# Mutating an antibody against a bacterial copper chaperone

The surface this antibody Fv covers is made up mainly of a helix, a nearby strand and the adjoining loops. It belongs to a copper chaperone from Gammaproteobacteria, possibly one domain of a larger protein. All structures and binding effects here are computed, and none has been measured.

Target sequence: MLFTTTHPITRTMAADIVDAVHQYDPEAIVRAEFAGQNVLIDGDITVAQARAALVQAQCGPVELKDAGVPLHIQGGNTCCGQCS

Starting antibody: VH: EVQLQESGPSLVKPSQTLSLTCSVTGDSITSNFWSWIRKFPGNKLEYMGYIFQLDITEYHPSLKSRISITRDTSKNQHYLQLSSVTTEDTATYYCANGGLRYWGEGTLVTVSA VL: DIVLTQSPATLSVTPGDSVSLSCRASQSVSNFLHWYQQKSHESPRLLIKYASQLLSGIPSRFSGSGSGTDFTLSINSVETEDFGMYFCQQDTSDTTTFGGGTKLEIK

Co-folded model of the target and the binder:
């Protein structure tokens, strides 16, 4: 999952993000782009849980840029009504 | 509860390499990032650098040519090496977690001929 | 580097007094400023993060305020265990630096 923050990520924010994400999956990989606004989260954690972790870490408003590809869902489905 | 403790020699000669160990209990060192800080005589604190997941490191620019932070996950320890020390490197050295909430007790290292 | 200037360097007070410690940044750090206490023979203790957020377990007589370049740590009714050094620390995206400290001592 890739999120963007409204504020550049600091070391204190990154530590808070790691702690919050690891409450859902202690083995999750968290990559915070210091001086940047990108947070990559890879683990056994839903988009809703990852967003809650980022809110708990006080990242401010965040935007989901890439949820990943749900392989068994997207392989057989079309997108919205215009994509049928 | 996370606990950190520094260990290593208290006296180092100029031009030698200072080597310190941080032992961590109450958390896995693979789960977060870990920092080294030093306090000079006169109460001046300097953030030296950190080690993160996948052995990613970042160092204070003034130390980059002579600092190394490493870890051994099987021992739950991380390490500081500072090469080519001078008397200006005399300080109390602390290890801490990435958010600087949990600190070790500190160890005074004196650099003296 | 962002320079943090703490004032006064030493503050002598009697228990029960209320005090304010100043930290000024050479350029804006937004609210990315944190406060530490260090008593004699102890390691630093994080009191406040993000200028005003009191950590769990820290007495409510401690509070923080400010943003940008001017920050204040306030202690309402100083107790004997509060004497020691106080440091501010900024960690904006590129750097981490500490102020020079304020010594809070008994009058």
């Amino acid at each position: 999952m890739l999120f963007t923050t409204t504020h550049p990520i600091t070391r204190t924010m990154a530590a808070d993000i790691v702690d919050a994400v690891h409450q859902y999956d202690p083995e999750a990989i968290v990559r915070a782009e210091f001086a940047g606004q990108n947070v990559l989260i890879d683990g056994d954690i839903t988009v809703a849980q990852a967003r809650a972790a980022l809110v708990q870490a006080q990242c401010g408003p965040v935007e989901l840029k890439d949820a990943g590809v749900p392989l068994h869902i997207q392989g057989g489905n079309t997108c919205c009504g215009q994509c049928s | 509860e996370v606990q950190l403790q520094e260990s290593g020699p208290s006296l180092v000669k100029p031009s030698q390499t200072l080597s310190l160990t941080c032992s961590v209990t109450g958390d896995s060192i693979t789960s977060n990032f870990w920092s080294w800080i030093r306090k000079f005589p006169g109460n001046k604190l300097e953030y030296m650098g950190y080690i993160f997941q996948l052995d990613i490191t970042e160092y204070h620019p003034s130390l980059k040519s002579r600092i190394s932070i490493t870890r051994d996950t099987s021992k739950n320890q991380h390490y500081l090496q500072l090469s080519s020390v001078t008397t200006e490197d005399t300080a109390t050295y602390y290890c801490a977690n990435g958010g600087l909430r949990y600190w070790g007790e500190g160890t005074l290292v004196t650099v003296s001929a | 580097d962002i320079v943090l200037t703490q004032s006064p360097a030493t503050l002598s007070v009697t228990p029960g007094d209320s005090v304010s410690l100043s930290c000024r940044a050479s350029q804006s750090v937004s609210n990315f400023l944190h406060w530490y206490q260090q008593k004699s023979h102890e390691s630093p203790r994080l009191l406040i993060k993000y200028a005003s957020q009191l950590l769990s377990g820290i007495p409510s007589r401690f509070s923080g305020s400010g943003s940008g370049t001017d920050f204040t740590l306030s202690i309402n009714s100083v107790e004997t265990e509060d004497f020691g050094m106080y440091f501010c620390q900024q960690d904006t995206s590129d750097t981490t630096t500490f102020g020079g400290g304020t010594k809070l001592e008994i009058k």

Numbering runs sequentially along each chain, and residues without a heavy-chain or light-chain label belong to the target. Each design is made from and compared with the reference, the best design so far.

## Heavy-chain F52W

What does F52W do in CDR-H2? It is expected to make a stronger binder. Heavy-chain Phe52 rests on Val18, whereas tryptophan lies against Ala14, Val30, Arg31 and Phe34 and hydrogen-bonds to the Val30 backbone. The larger ring probably bridges helix and strand better. This design becomes the reference.

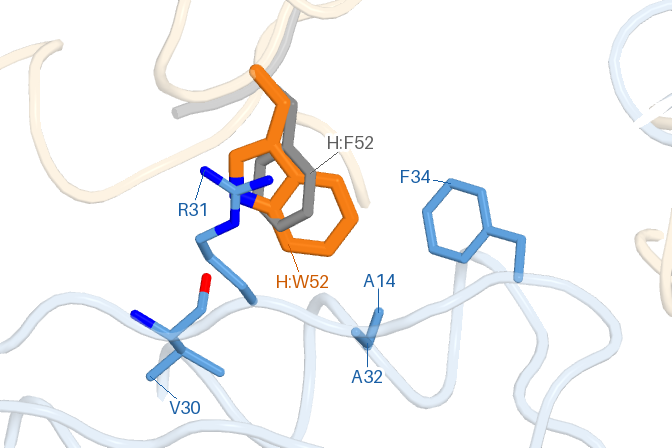
Heavy-chain F52W near Ala14, Val30, Arg31 and Phe34, with the old side chain gray and overlaid on the new pose, the new one orange and target residues blue. These views use one predicted model apiece and draw its polar contacts as dashes; the text goes by what most predictions agree on, which may be fewer bonds.

## Heavy-chain I56V

Does I56V, also in CDR-H2, matter? Binding is expected to stay about the same. Isoleucine touches Arg31 and the shorter valine has no steady contact, suggesting that this contact contributes little. The reference stays.

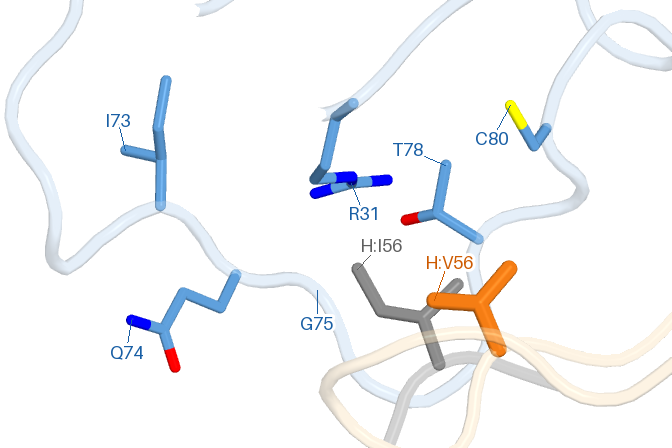
Heavy-chain I56V with Arg31 and nearby target residues.

## Heavy-chain F33Y and I56E, light-chain T95D

How do F33Y, I56E and T95D fare together? They are expected to hurt and are dropped. In CDR-H1, heavy-chain Tyr33 keeps phenylalanine's contacts with Ala14, Ala15 and Phe34 and adds a hydrogen bond to the Arg11 backbone. Heavy-chain Glu56 forms a salt bridge with Arg31. In CDR-L3, aspartate loses threonine's faint touch on Arg11. These contacts do not explain the decline.

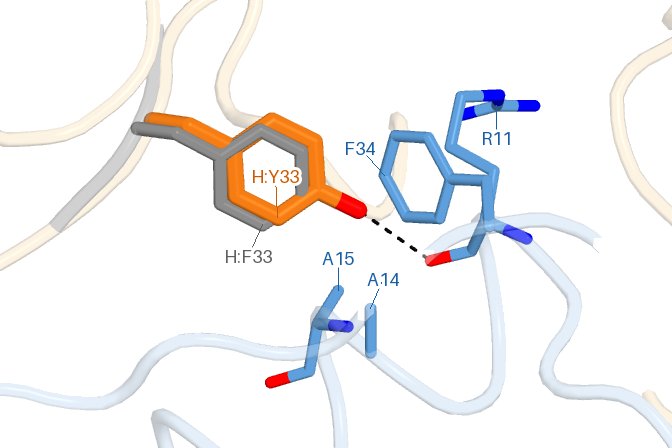
Heavy-chain F33Y beside Arg11, Ala14, Ala15 and Phe34.

## Light-chain F32Q

What follows from F32Q in CDR-L1? A stronger binder is expected. Phenylalanine leans on Thr10 and Met13, while glutamine both touches Thr10 and hydrogen-bonds to it. An amide plausibly suits this polar loop residue better than a ring does. Light-chain Tyr50 also picks up Met13, and heavy-chain Trp52 reaches Val18. The mutation joins the reference.

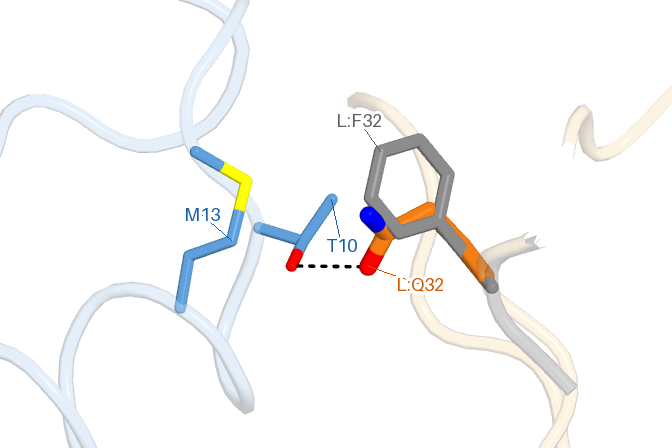
Light-chain F32Q beside Thr10 and Met13.

## Heavy-chain F33M

What happens with F33M in CDR-H1? It is expected to make little difference and is not kept. Methionine trades the ring's contacts with Ala14, Ala15, Val18 and Phe34 for one with Arg11. Light-chain Gln32 gains Met13 as light-chain Tyr50 loses Gln58. The contacts do not show why the exchange comes out even.

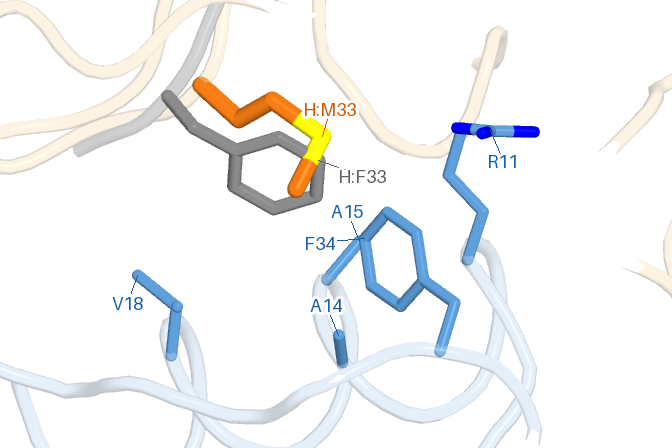
Heavy-chain F33M with Arg11, Ala14, Ala15, Val18 and Phe34.

## Heavy-chain Q53R and G99R, light-chain Y50F

What comes of combining Q53R, G99R and Y50F? The design is expected to be a much weaker binder, and it adopts a different pose. In CDR-H2, arginine gives up glutamine's hydrogen bonds to the Ala28 and Val30 backbone and pairs with Asp66. In CDR-H3, arginine pairs with Asp42, where glycine only grazes Ala15. In CDR-L2, phenylalanine loses tyrosine's hydrogen bonds to Asp16 and the Met13 backbone and lands on Glu27. The new salt bridges apparently cannot replace the original fit, and the reference stands.

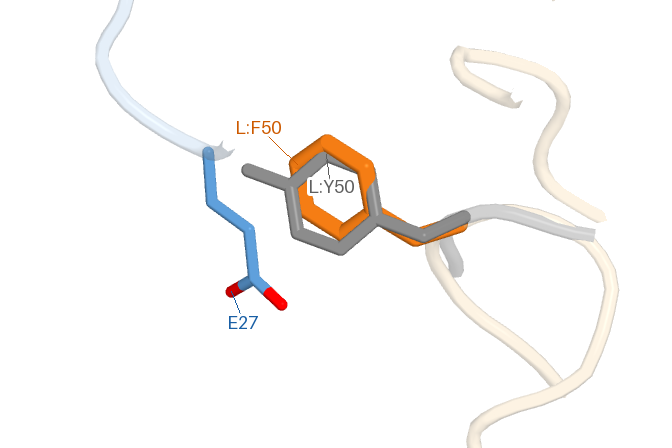
Light-chain Y50F near Glu27, with the old binder overlaid on the new pose.

## Heavy-chain S31H and E58Y, light-chain D91E

Where do S31H, E58Y and D91E lead? Together they are expected to hurt greatly and are discarded. In CDR-H1, histidine exchanges serine's hydrogen bond to the Pro26 backbone for one to Glu27. In CDR-H2, tyrosine removes glutamate's salt bridge with Arg11. In CDR-L3, light-chain Glu91 keeps aspartate's hydrogen bonds to Thr12 and forms its own salt bridge with Arg11. Light-chain Tyr50 loses Met13 and Gln58. A disturbed fit around the helix may be responsible, but no single mutation can be blamed.

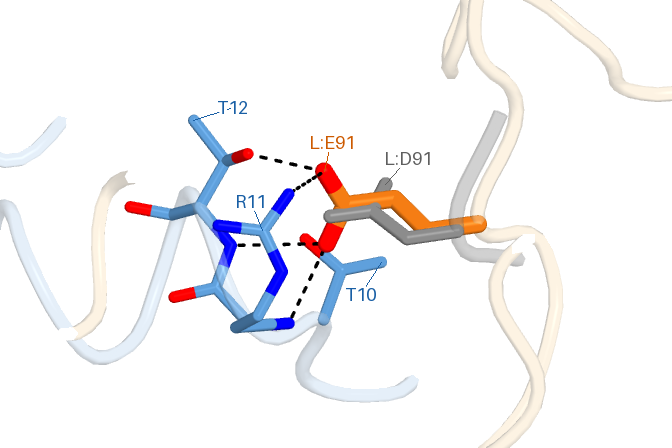
Light-chain D91E near Thr10, Arg11 and Thr12, with the old binder overlaid on the new pose.

## Light-chain D91S

And D91S on its own? A much weaker binder is expected, so aspartate stays. Light-chain Asp91 touches Arg11 and hydrogen-bonds to both the side chain and backbone of Thr12. Serine keeps only the side-chain bond, and heavy-chain Trp52 loses Val18. Aspartate's particular reach and negative charge probably suit the start of this helix, where backbone NH groups tend to be exposed.

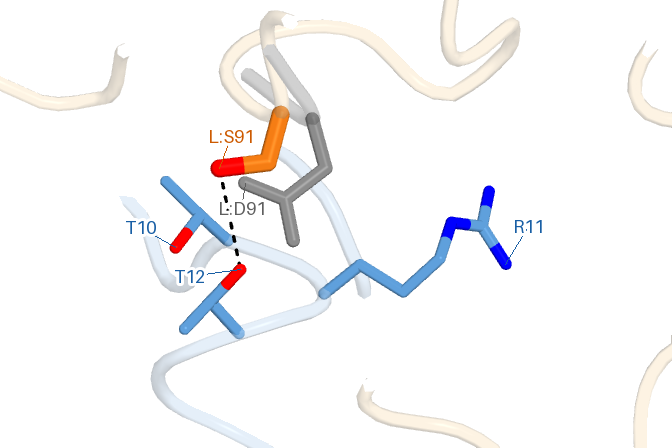
Light-chain D91S beside Thr10, Arg11 and Thr12.

## Heavy-chain F33M and W52F, light-chain Q32N

What is the joint effect of F33M, W52F and Q32N? They are expected to hurt, leaving the reference in place. Heavy-chain Met33 only skims the target. Heavy-chain Phe52 touches Val18 and Cys80 but lacks tryptophan's spread over the strand and Phe34. The shorter light-chain Asn32 meets Thr10 without a hydrogen bond. Any of these losses could contribute.

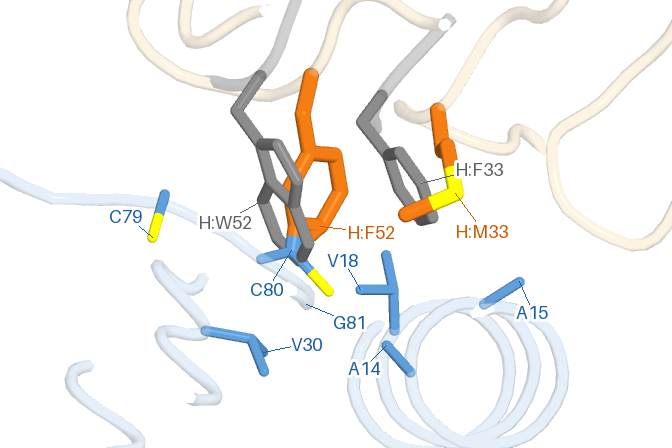
Heavy-chain W52F and F33M with Ala14, Ala15, Val18, Val30 and Cys80.

## Heavy-chain G98T, light-chain Y50S and D91Y

How does the antibody respond to G98T, Y50S and D91Y? It is expected to be a far weaker binder, and the design is set aside. No reliable pose emerges, so its contacts are unknown. In the reference, heavy-chain Gly98 in CDR-H3 brushes Ala15, while light-chain Tyr50 and Asp91 hydrogen-bond to the helix. Replacing both polar anchors is a plausible cause, though the added threonine may also matter.

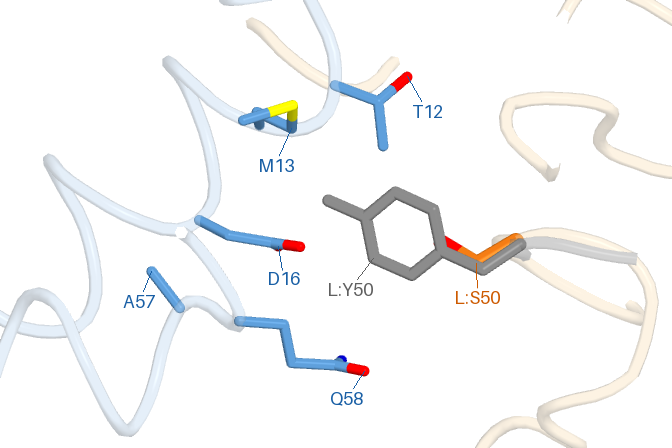
Light-chain Y50S overlaid on the earlier pose, near Thr12, Met13, Asp16 and Gln58.

## Heavy-chain S31L and L54F, light-chain D94S

What do S31L, L54F and D94S bring? The set is expected to help and becomes the reference. Heavy-chain Leu31 stays against Glu27 but lacks the hydrogen bonds to His22 and Pro26 seen with serine. In CDR-H2, heavy-chain Phe54 settles on Ile29, where leucine only brushes Arg31. Light-chain position 94 in CDR-L3 remains marginal, near Arg11. Nonpolar contact with Ile29 may outweigh the lost bonds, but no mutation is tested alone.

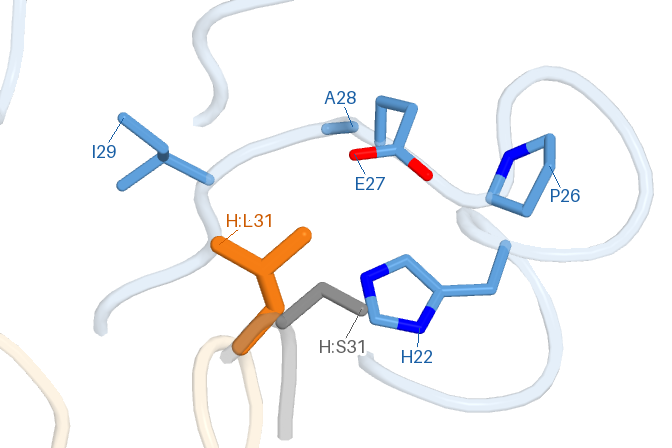
Heavy-chain S31L with His22, Pro26, Glu27, Ala28 and Ile29.

## Heavy-chain F33M

What does F33M do in this reference? Here it is expected to hurt, so phenylalanine stays. Methionine keeps Phe34 but loses Arg11, Ala14 and Ala15, and light-chain Gln53 loses its hydrogen bond to Gln58. Since the same mutation is neutral earlier, the ring's value seems to depend on its surroundings.

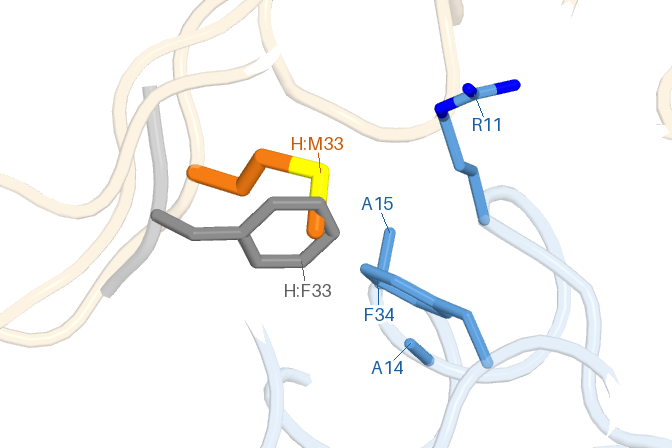
Heavy-chain F33M beside Arg11, Ala14, Ala15 and Phe34.

## Heavy-chain I56V

How does I56V behave in this setting? No real change is expected, and it is not adopted. Both side chains touch Arg31 this time. Valine is neutral with or without that contact, which suggests that isoleucine's extra carbon matters little.

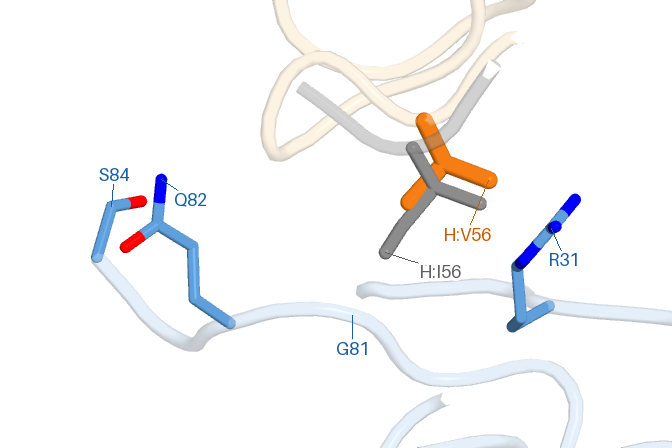
Heavy-chain I56V with Arg31, Gly81, Gln82 and Ser84.

## Heavy-chain N32K

Does N32K in CDR-H1 make a difference? The design is expected to bind about as well as the reference, which remains. Asparagine hardly reaches Val18, whereas lysine lies along Val18 and His22 and forms a salt bridge with Asp19. Light-chain Gln32 loses Met13. The cost of taking charged groups out of water may cancel the gain.

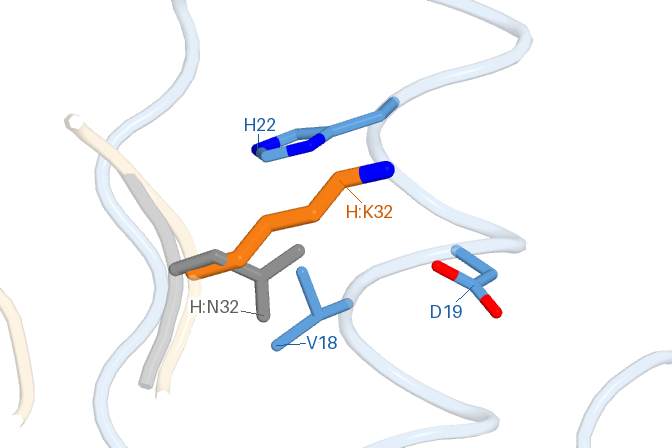
Heavy-chain N32K beside Val18, Asp19 and His22.

## Heavy-chain Y50H, light-chain Y50T and T96N

What results from Y50H, Y50T and T96N? The design is expected to be a weaker binder and is not kept. In CDR-H2, histidine retains tyrosine's contact with Phe34 but loses Arg11. Light-chain Thr50 makes no steady contact, giving up Thr12, Met13, Asp16 and Gln58. In CDR-L3, asparagine preserves threonine's hydrogen bond to Arg11. New CDR-H3 contacts with Arg11 apparently fail to offset the missing tyrosines.

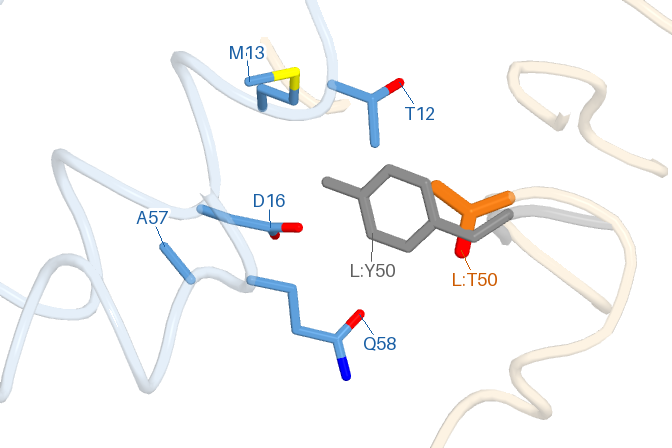
Light-chain Y50T with Thr12, Met13, Asp16, Ala57 and Gln58.

## What does this target want from a binder?

The best design carries heavy-chain S31L, F52W and L54F with light-chain F32Q and D94S. It is expected to be a much stronger binder than the starting antibody, though its modelled interface is only moderately certain.

Final antibody: VH: EVQLQESGPSLVKPSQTLSLTCSVTGDSITLNFWSWIRKFPGNKLEYMGYIWQFDITEYHPSLKSRISITRDTSKNQHYLQLSSVTTEDTATYYCANGGLRYWGEGTLVTVSA VL: DIVLTQSPATLSVTPGDSVSLSCRASQSVSNQLHWYQQKSHESPRLLIKYASQLLSGIPSRFSGSGSGTDFTLSINSVETEDFGMYFCQQDTSSTTTFGGGTKLEIK

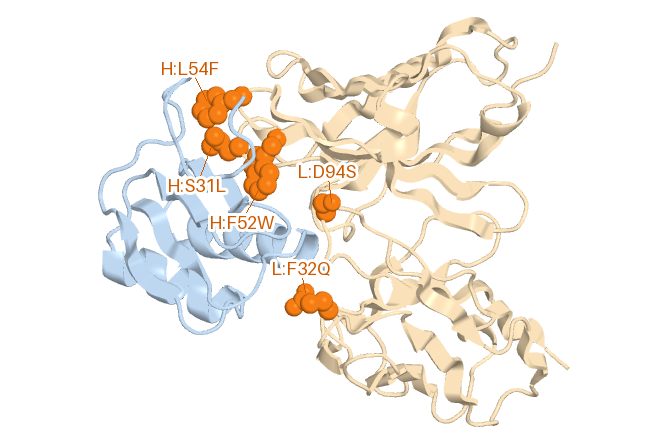
The final complex, with the target pale blue, the binder pale orange and side chains that differ from the start as orange spheres.

Around the start of the helix, the predictions favor well-placed polar groups: light-chain Gln32 at Thr10, light-chain Asp91 at Thr12 and light-chain Tyr50 at Asp16, although that tyrosine is never changed alone. Over Phe34 and its neighbors they favor aromatic rings, especially heavy-chain Trp52 and, depending on context, heavy-chain Phe33. Heavy-chain Phe54 on Ile29 is supported only as part of a group, and heavy-chain position 56 accepts isoleucine or valine.

The predictions argue against replacing light-chain Asp91, shrinking the interface rings or adding charges just to create salt bridges, since no design that gains one is expected to bind more strongly.